The target is bacterial D-aminoacyl-tRNA deacylase.

Target sequence: MRAVVQRVSRAEVRVEGERVARIGRGLLVLIGVSREDGEGDAVWLAEKLAGLRIFPDEAGKMGRSVLDVGGAVLTVSQFTLLGDCRKGRRPDFTGAAPAETALPLYERVNAHLREKGVRVETGVFGAHMDVELVNDGPVTLWLDSRV

Starting minibinder: SEVFIEFTYRDGRFRIEVSTDDEEALRILREALAEARARGASPYEMIAEVQELAQREFGKIVRIRFPFDNGDPDR

Co-folded model of the target and the binder:
Amino acid sequence: MRAVVQRVSRAEVRVEGERVARIGRGLLVLIGVSREDGEGDAVWLAEKLAGLRIFPDEAGKMGRSVLDVGGAVLTVSQFTLLGDCRKGRRPDFTGAAPAETALPLYERVNAHLREKGVRVETGVFGAHMDVELVNDGPVTLWLDSRV
Amino acid sequence: SEVFIEFTYRDGRFRIEVSTDDEEALRILREALAEARARGASPYEMIAEVQELAQREFGKIVRIRFPFDNGDPDR
């Protein structure tokens, strides 16, 4: 399971001009589900997202997680992350899970984050979405559960 | 003004387009996109570089459009 994580001062999702999700300080996370992913991959990703120390502490060092700062996570499902050809490691999109398989695992990530006490906002799975964000940093990370 | 990034995917091919009313910013952002593509950056790396440049150098709000496959296969 792959994710692109951006530390944001704010982010929102609009569908057909209507805002369906909004966060302030926190993480914007694009999530791509692999055909070979299972519940363990979703749990791994949720644990990683909740625990990433990429928020500044009182000394200005990256020592705090989204939980530590009381931030929110906005997740957006995006299967094209599985088509990433970075350095020739991923050949094509045949590895991306179909929507019927991807949706439960995507929801499992959201559920696990909530179980850890993270406020989670979501886009609309399968919709055409307009994502607006202000990257706070910039801080952008790539995560892969199957490395 | 805002910067818009449209990411389209069809038949295993990506297209990334940048638009804004700020013509100088547009020229610089399109050049950055082309340079990232020439280096072999992934589509998401290209989007991140353009987004970060737009925010850092021009103070722009960036809106990204991700067409998800929901009945529009030719987007």

All structures and binding effects described here were computed, and none was measured.

The first mutant combined Y9W, F66I and F68Y and ranked far worse than the starting design, which remained the template for further mutation. Binder Y9, on strand 1, had rested against target F93. On strand 3, F66 had covered target L30, Q78 and V131, and F68 had met target F79. The mutant could not be placed reliably, so a poorer hydrophobic fit was only a plausible explanation.

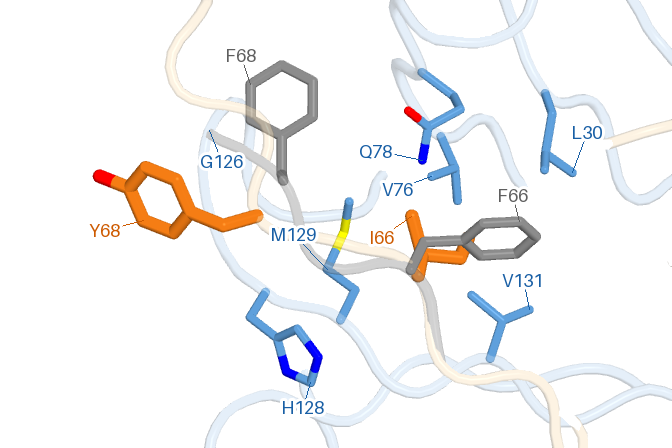
F66I and F68Y near target L30, Q78 and V131, with old side chains gray, new ones orange and target residues blue. In every panel, a dashed line is a polar contact in that particular model; the text follows the consensus of the predictions, so the two can differ.

A48V in helix 2, with R63L and R65Q in strand 3, was predicted to weaken binding greatly. A48 had sat against target W142, while R63 and R65 had formed salt bridges to target E132 and D130, respectively. No dependable complex emerged, perhaps because neutral side chains could not replace those charge pairs.

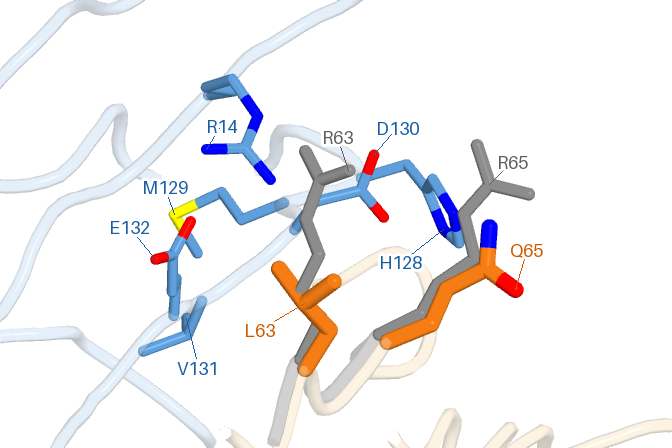
R63L and R65Q near target R14, D130 and E132.

F14T, alone on strand 2, ranked worse. The phenylalanine had lain against target T80 and F93, and without it the binder's placement became uncertain. Threonine was probably too small and polar to cover that patch.

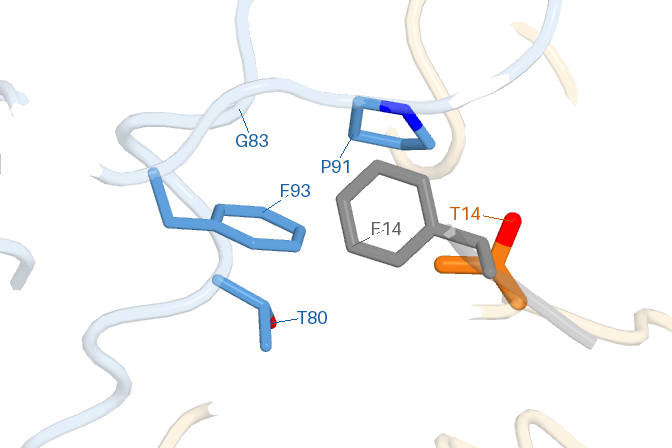
F14T beside target T80, P91 and F93.

Together, F7H, Y44I and R75Y were expected to reduce affinity. Y44, on helix 2, had nestled among target V4, L30, Q78 and L81 and hydrogen-bonded to target T80, which binder F7 also touched. The terminal R75 had only grazed the target. Isoleucine lacks tyrosine's reach and hydroxyl, a possible cause, though no reliable pose was available to support it.

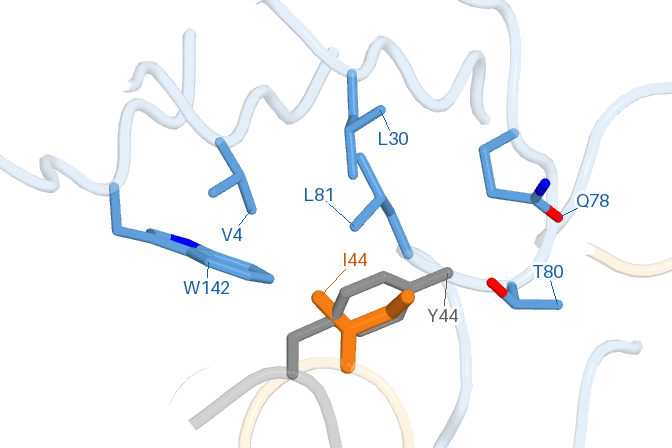
Y44I among target L30, T80, L81 and W142.

P67R, on strand 3, ranked far better and became the template. Proline had scarcely reached target H128, whereas arginine formed a salt bridge with target D130. The binder also shifted, so that the backbone of its F66 paired with target V131 instead of M129. Binder Y44 gained target W142 and binder Q51 hydrogen-bonded to target T140, although binder E52 and Q55 lost contacts. Both the new charge and the removal of proline, which suits strands poorly, may have helped.

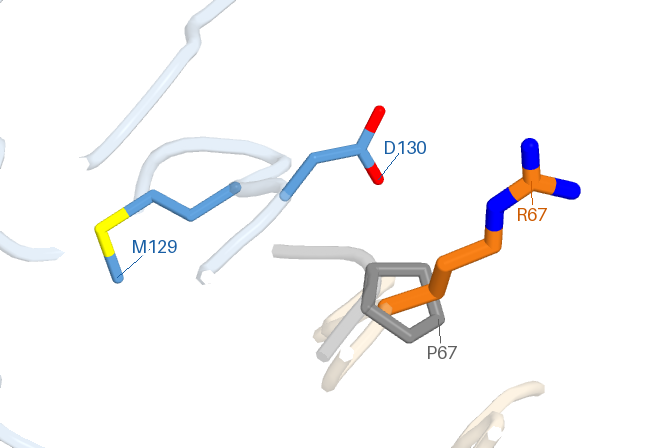
P67R near target M129 and D130, with the old binder superimposed on the new pose.

The mutant carrying F14E, R65F and N70Y ranked worse than this new template. Glutamate largely gave up the contacts of F14 with target T80, P91 and F93, and F65 still touched target E132 but could not form a salt bridge. These losses apparently outweighed the contacts that loop residue Y70 added with target G126, A127 and H128.

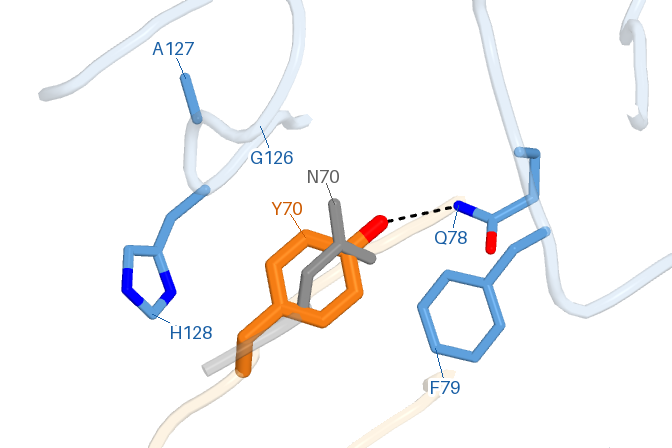
N70Y beside target Q78, F79 and G126 to H128.

Y44F, Q55E and F66L were predicted to weaken binding sharply. Without the hydroxyl, F44 lost the hydrogen bond to target T80. E55 drew back from target P138, and L66 kept its backbone pairing but no longer reached target L30. Binder F14 also came away from its patch, suggesting that even conservative changes could unsettle other parts of the interface.

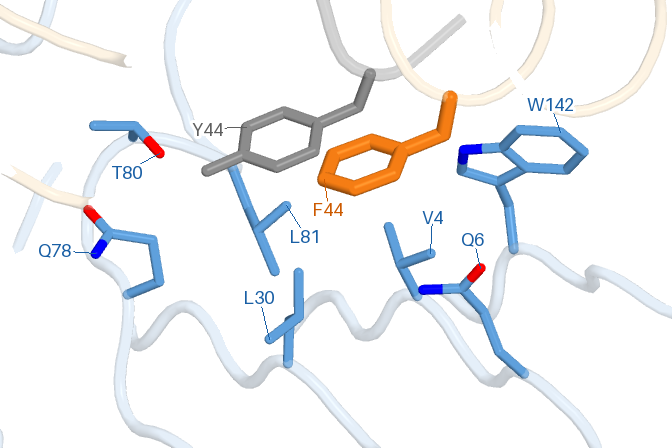
Y44F among target L30, T80, L81 and W142.

With E45M, F66W and R75V, affinity was expected to fall steeply. Position 45 lost target W142, and position 75 lost target F79 along with hydrogen bonds to the target backbone at F93 and A96. W66 gained a hydrogen bond to target Q6 but left L133, so the larger ring may have fitted less well.

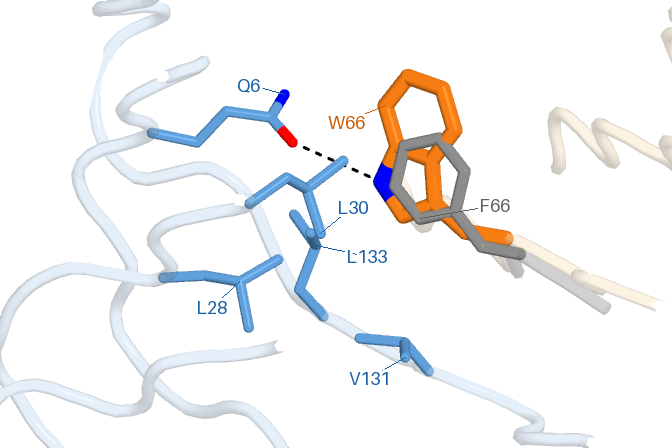
F66W near target Q6, L30, V131 and L133.

Next came F68M, N70A and D74N, which ranked worse. Methionine preserved the backbone pairing with target M129 but lacked the ring's contact with target L30. In the binder's tail, alanine could not make the hydrogen bond from N70 to target Q78, and N74 lost the backbone bond to target A99. New contacts from binder P73 did not appear to compensate.

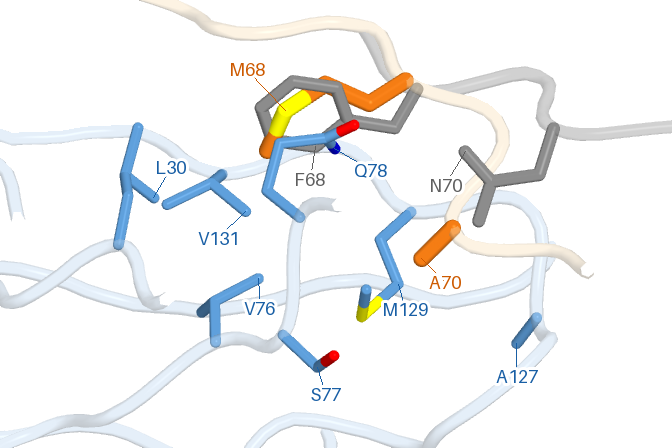
F68M and N70A near target L30, Q78 and V131.

Q55T, R63L and I64R ranked far worse, with no trustworthy complex. Q55 had touched target P138, R63 had formed a salt bridge with target E132, and I64 had both paired with and leaned on target L133. Removing a charge pair while putting a long, charged side chain beside a leucine probably disfavored the strand pairing.

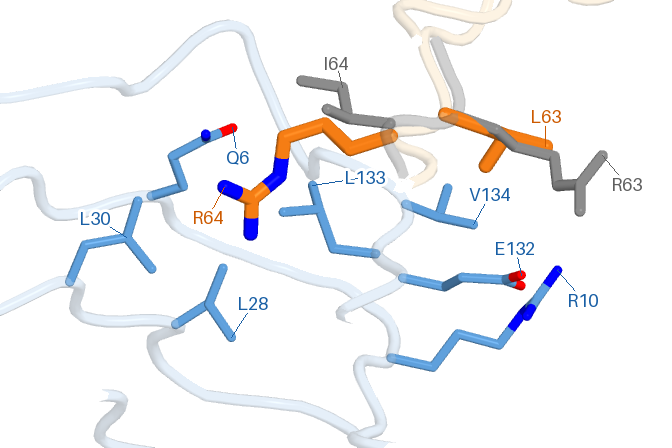
I64R and R63L near target E132, L133 and V134, with the mutant superimposed on the earlier pose.

Y9F, I64T and D69L were predicted to strengthen binding, and all were carried forward. F9 retained target F79, T80 and F93, suggesting that this hydroxyl was dispensable. T64, whose branched shape suits strands, kept the interactions with target L133 and added a hydrogen bond to target N135. L69 hydrogen-bonded to target H128 through its backbone, while binder Q51 lost its bond to target T140. No single mutation could be credited.

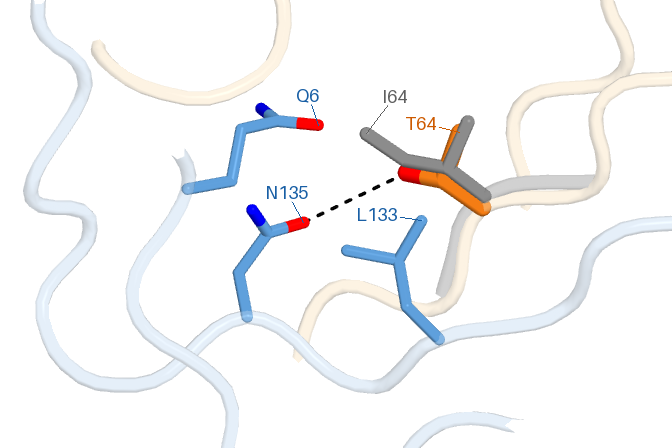
I64T beside target Q6, L133 and N135.

Adding E31R, D72A and D74P was expected to enhance affinity, and this mutant became the template. Unlike the aspartate before it, A72 engaged the target, through a backbone hydrogen bond with G126. Position 74 traded its backbone bond to target A99 for contact with target F79, which binder P73 also joined. Proline rings often sit well against aromatic ones, and may have steadied the tail here. R31, on helix 1, made no lasting contact, and binder T64 lost its bond to target N135.

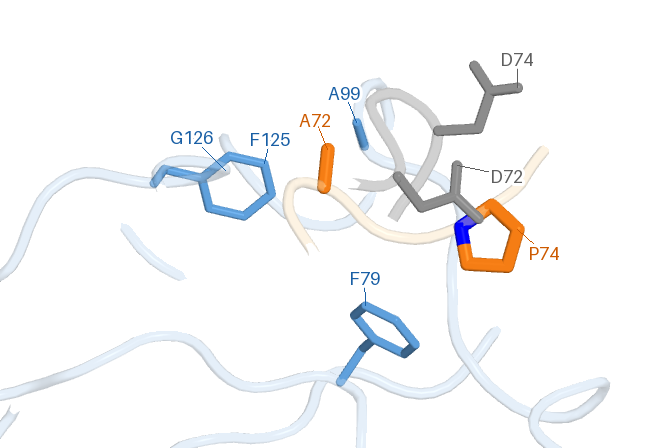
D74P and D72A near target F79, A99, F125 and G126.

F4L, F14W and G71E ranked worse. Position 4 had contributed little contact, but W14 kept only target P91, losing T80 and F93. E71 reached target F79, while binder N70 lost target Q78 and F79 and binder A72 lost target G126. The tail may have needed glycine's flexibility.

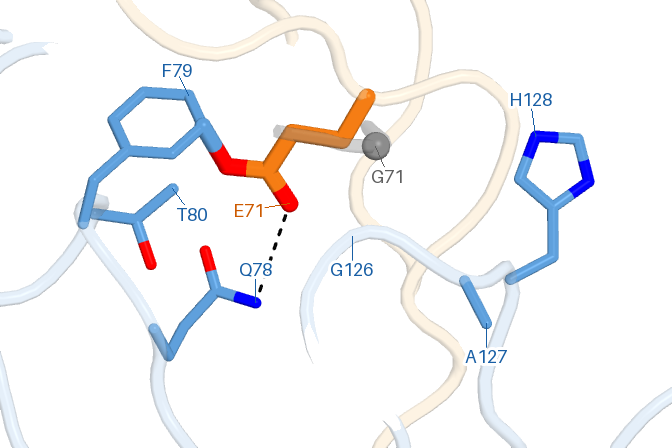
G71E near target Q78, F79 and G126.

V18I, T20N and I61P left predicted binding about unchanged, and the template was kept. Positions 18 and 20 had no persistent target contact before or after, and proline removed only a glancing touch on target V134. Elsewhere, binder V62 and N70 lost contacts without evident cost.

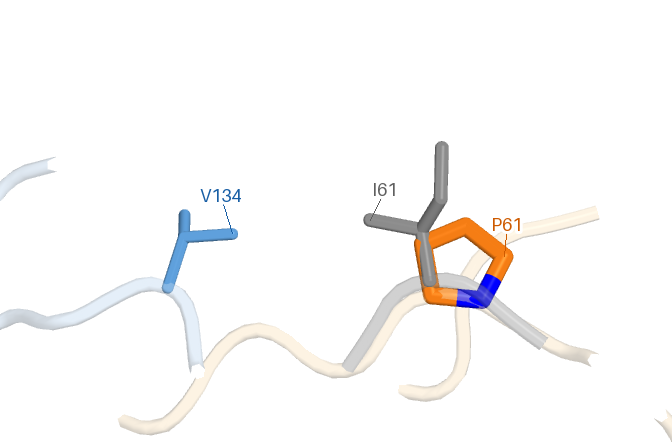
I61P beside target V134.

The combination of E45Q, F58L and N70D ranked about level with the template and was not adopted. Q45 lay against target W142 as glutamate had, so the charge seemed unnecessary, and position 58 stayed outside the interface. D70 lost target Q78 and F79, possibly offset by new contacts from binder F9, Q55 and R56.

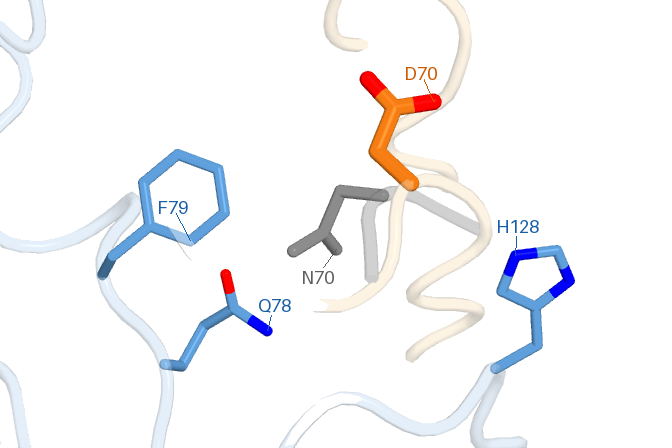
N70D near target Q78, F79 and H128.

V62W, R63H and T64P were expected to reduce affinity greatly. V62 and T64 had paired with the target backbone at N135 and L133, flanking the salt bridge from R63 to target E132. Proline has no backbone NH to donate and histidine is mostly neutral, so both kinds of interaction may have suffered, though the modelled complex was too uncertain to tell.

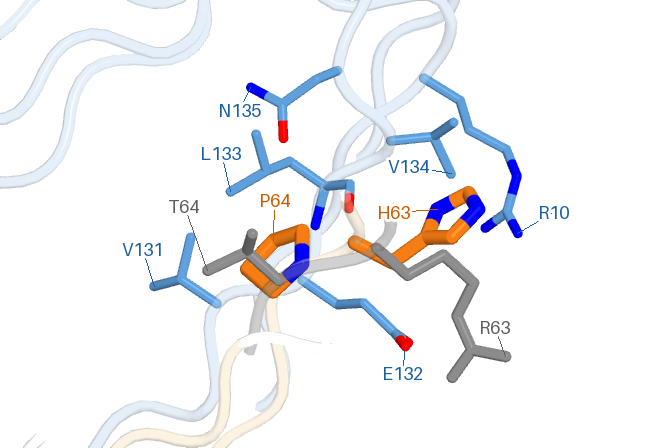
T64P and R63H near target E132, L133 and N135, with the mutant superimposed on the earlier pose.

The best design overall carried Y9F, E31R, I64T, P67R, D69L, D72A and D74P, and ranked far better than the start.

Final minibinder: SEVFIEFTFRDGRFRIEVSTDDEEALRILRRALAEARARGASPYEMIAEVQELAQREFGKIVRTRFRFLNGAPPR

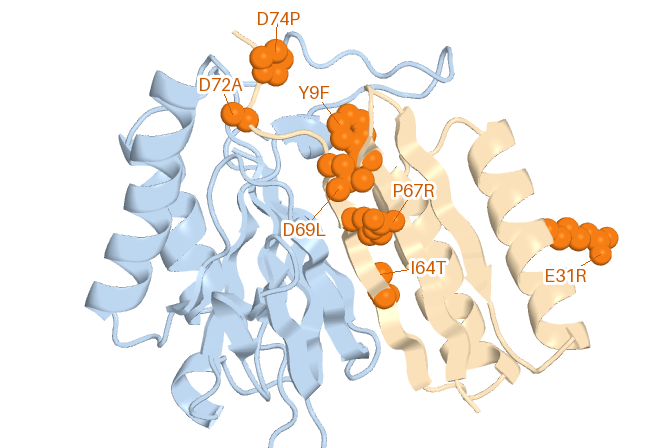
The final complex, with the target pale blue, the binder pale orange and side chains that differ from the start as orange spheres.

For this target, the predictions favored a binder strand whose positions 62, 64, 66 and 68 paired with the target backbone at N135, L133, V131 and M129. Arginines at 63, 65 and 67 matched target E132 and D130, with P67R the only gain traced to a single mutation. Phenylalanines at 66 and 68 covered target L30 and V131, and position 64 accepted isoleucine or threonine.

Around that strand, the favored binder kept Y44 for its ring and its hydrogen bond to target T80, phenylalanines at 9 and 14 against target F93, and glutamines at 51 and 55 near target N135 to P138. Its tail combined small residues at 71 and 72 with prolines against target F79. The predictions argued against proline within the paired stretch, removing the strand's arginines, or replacing F14, Y44, F66 or F68 even with another aromatic residue, although most of those warnings came from mutants with several changes at once.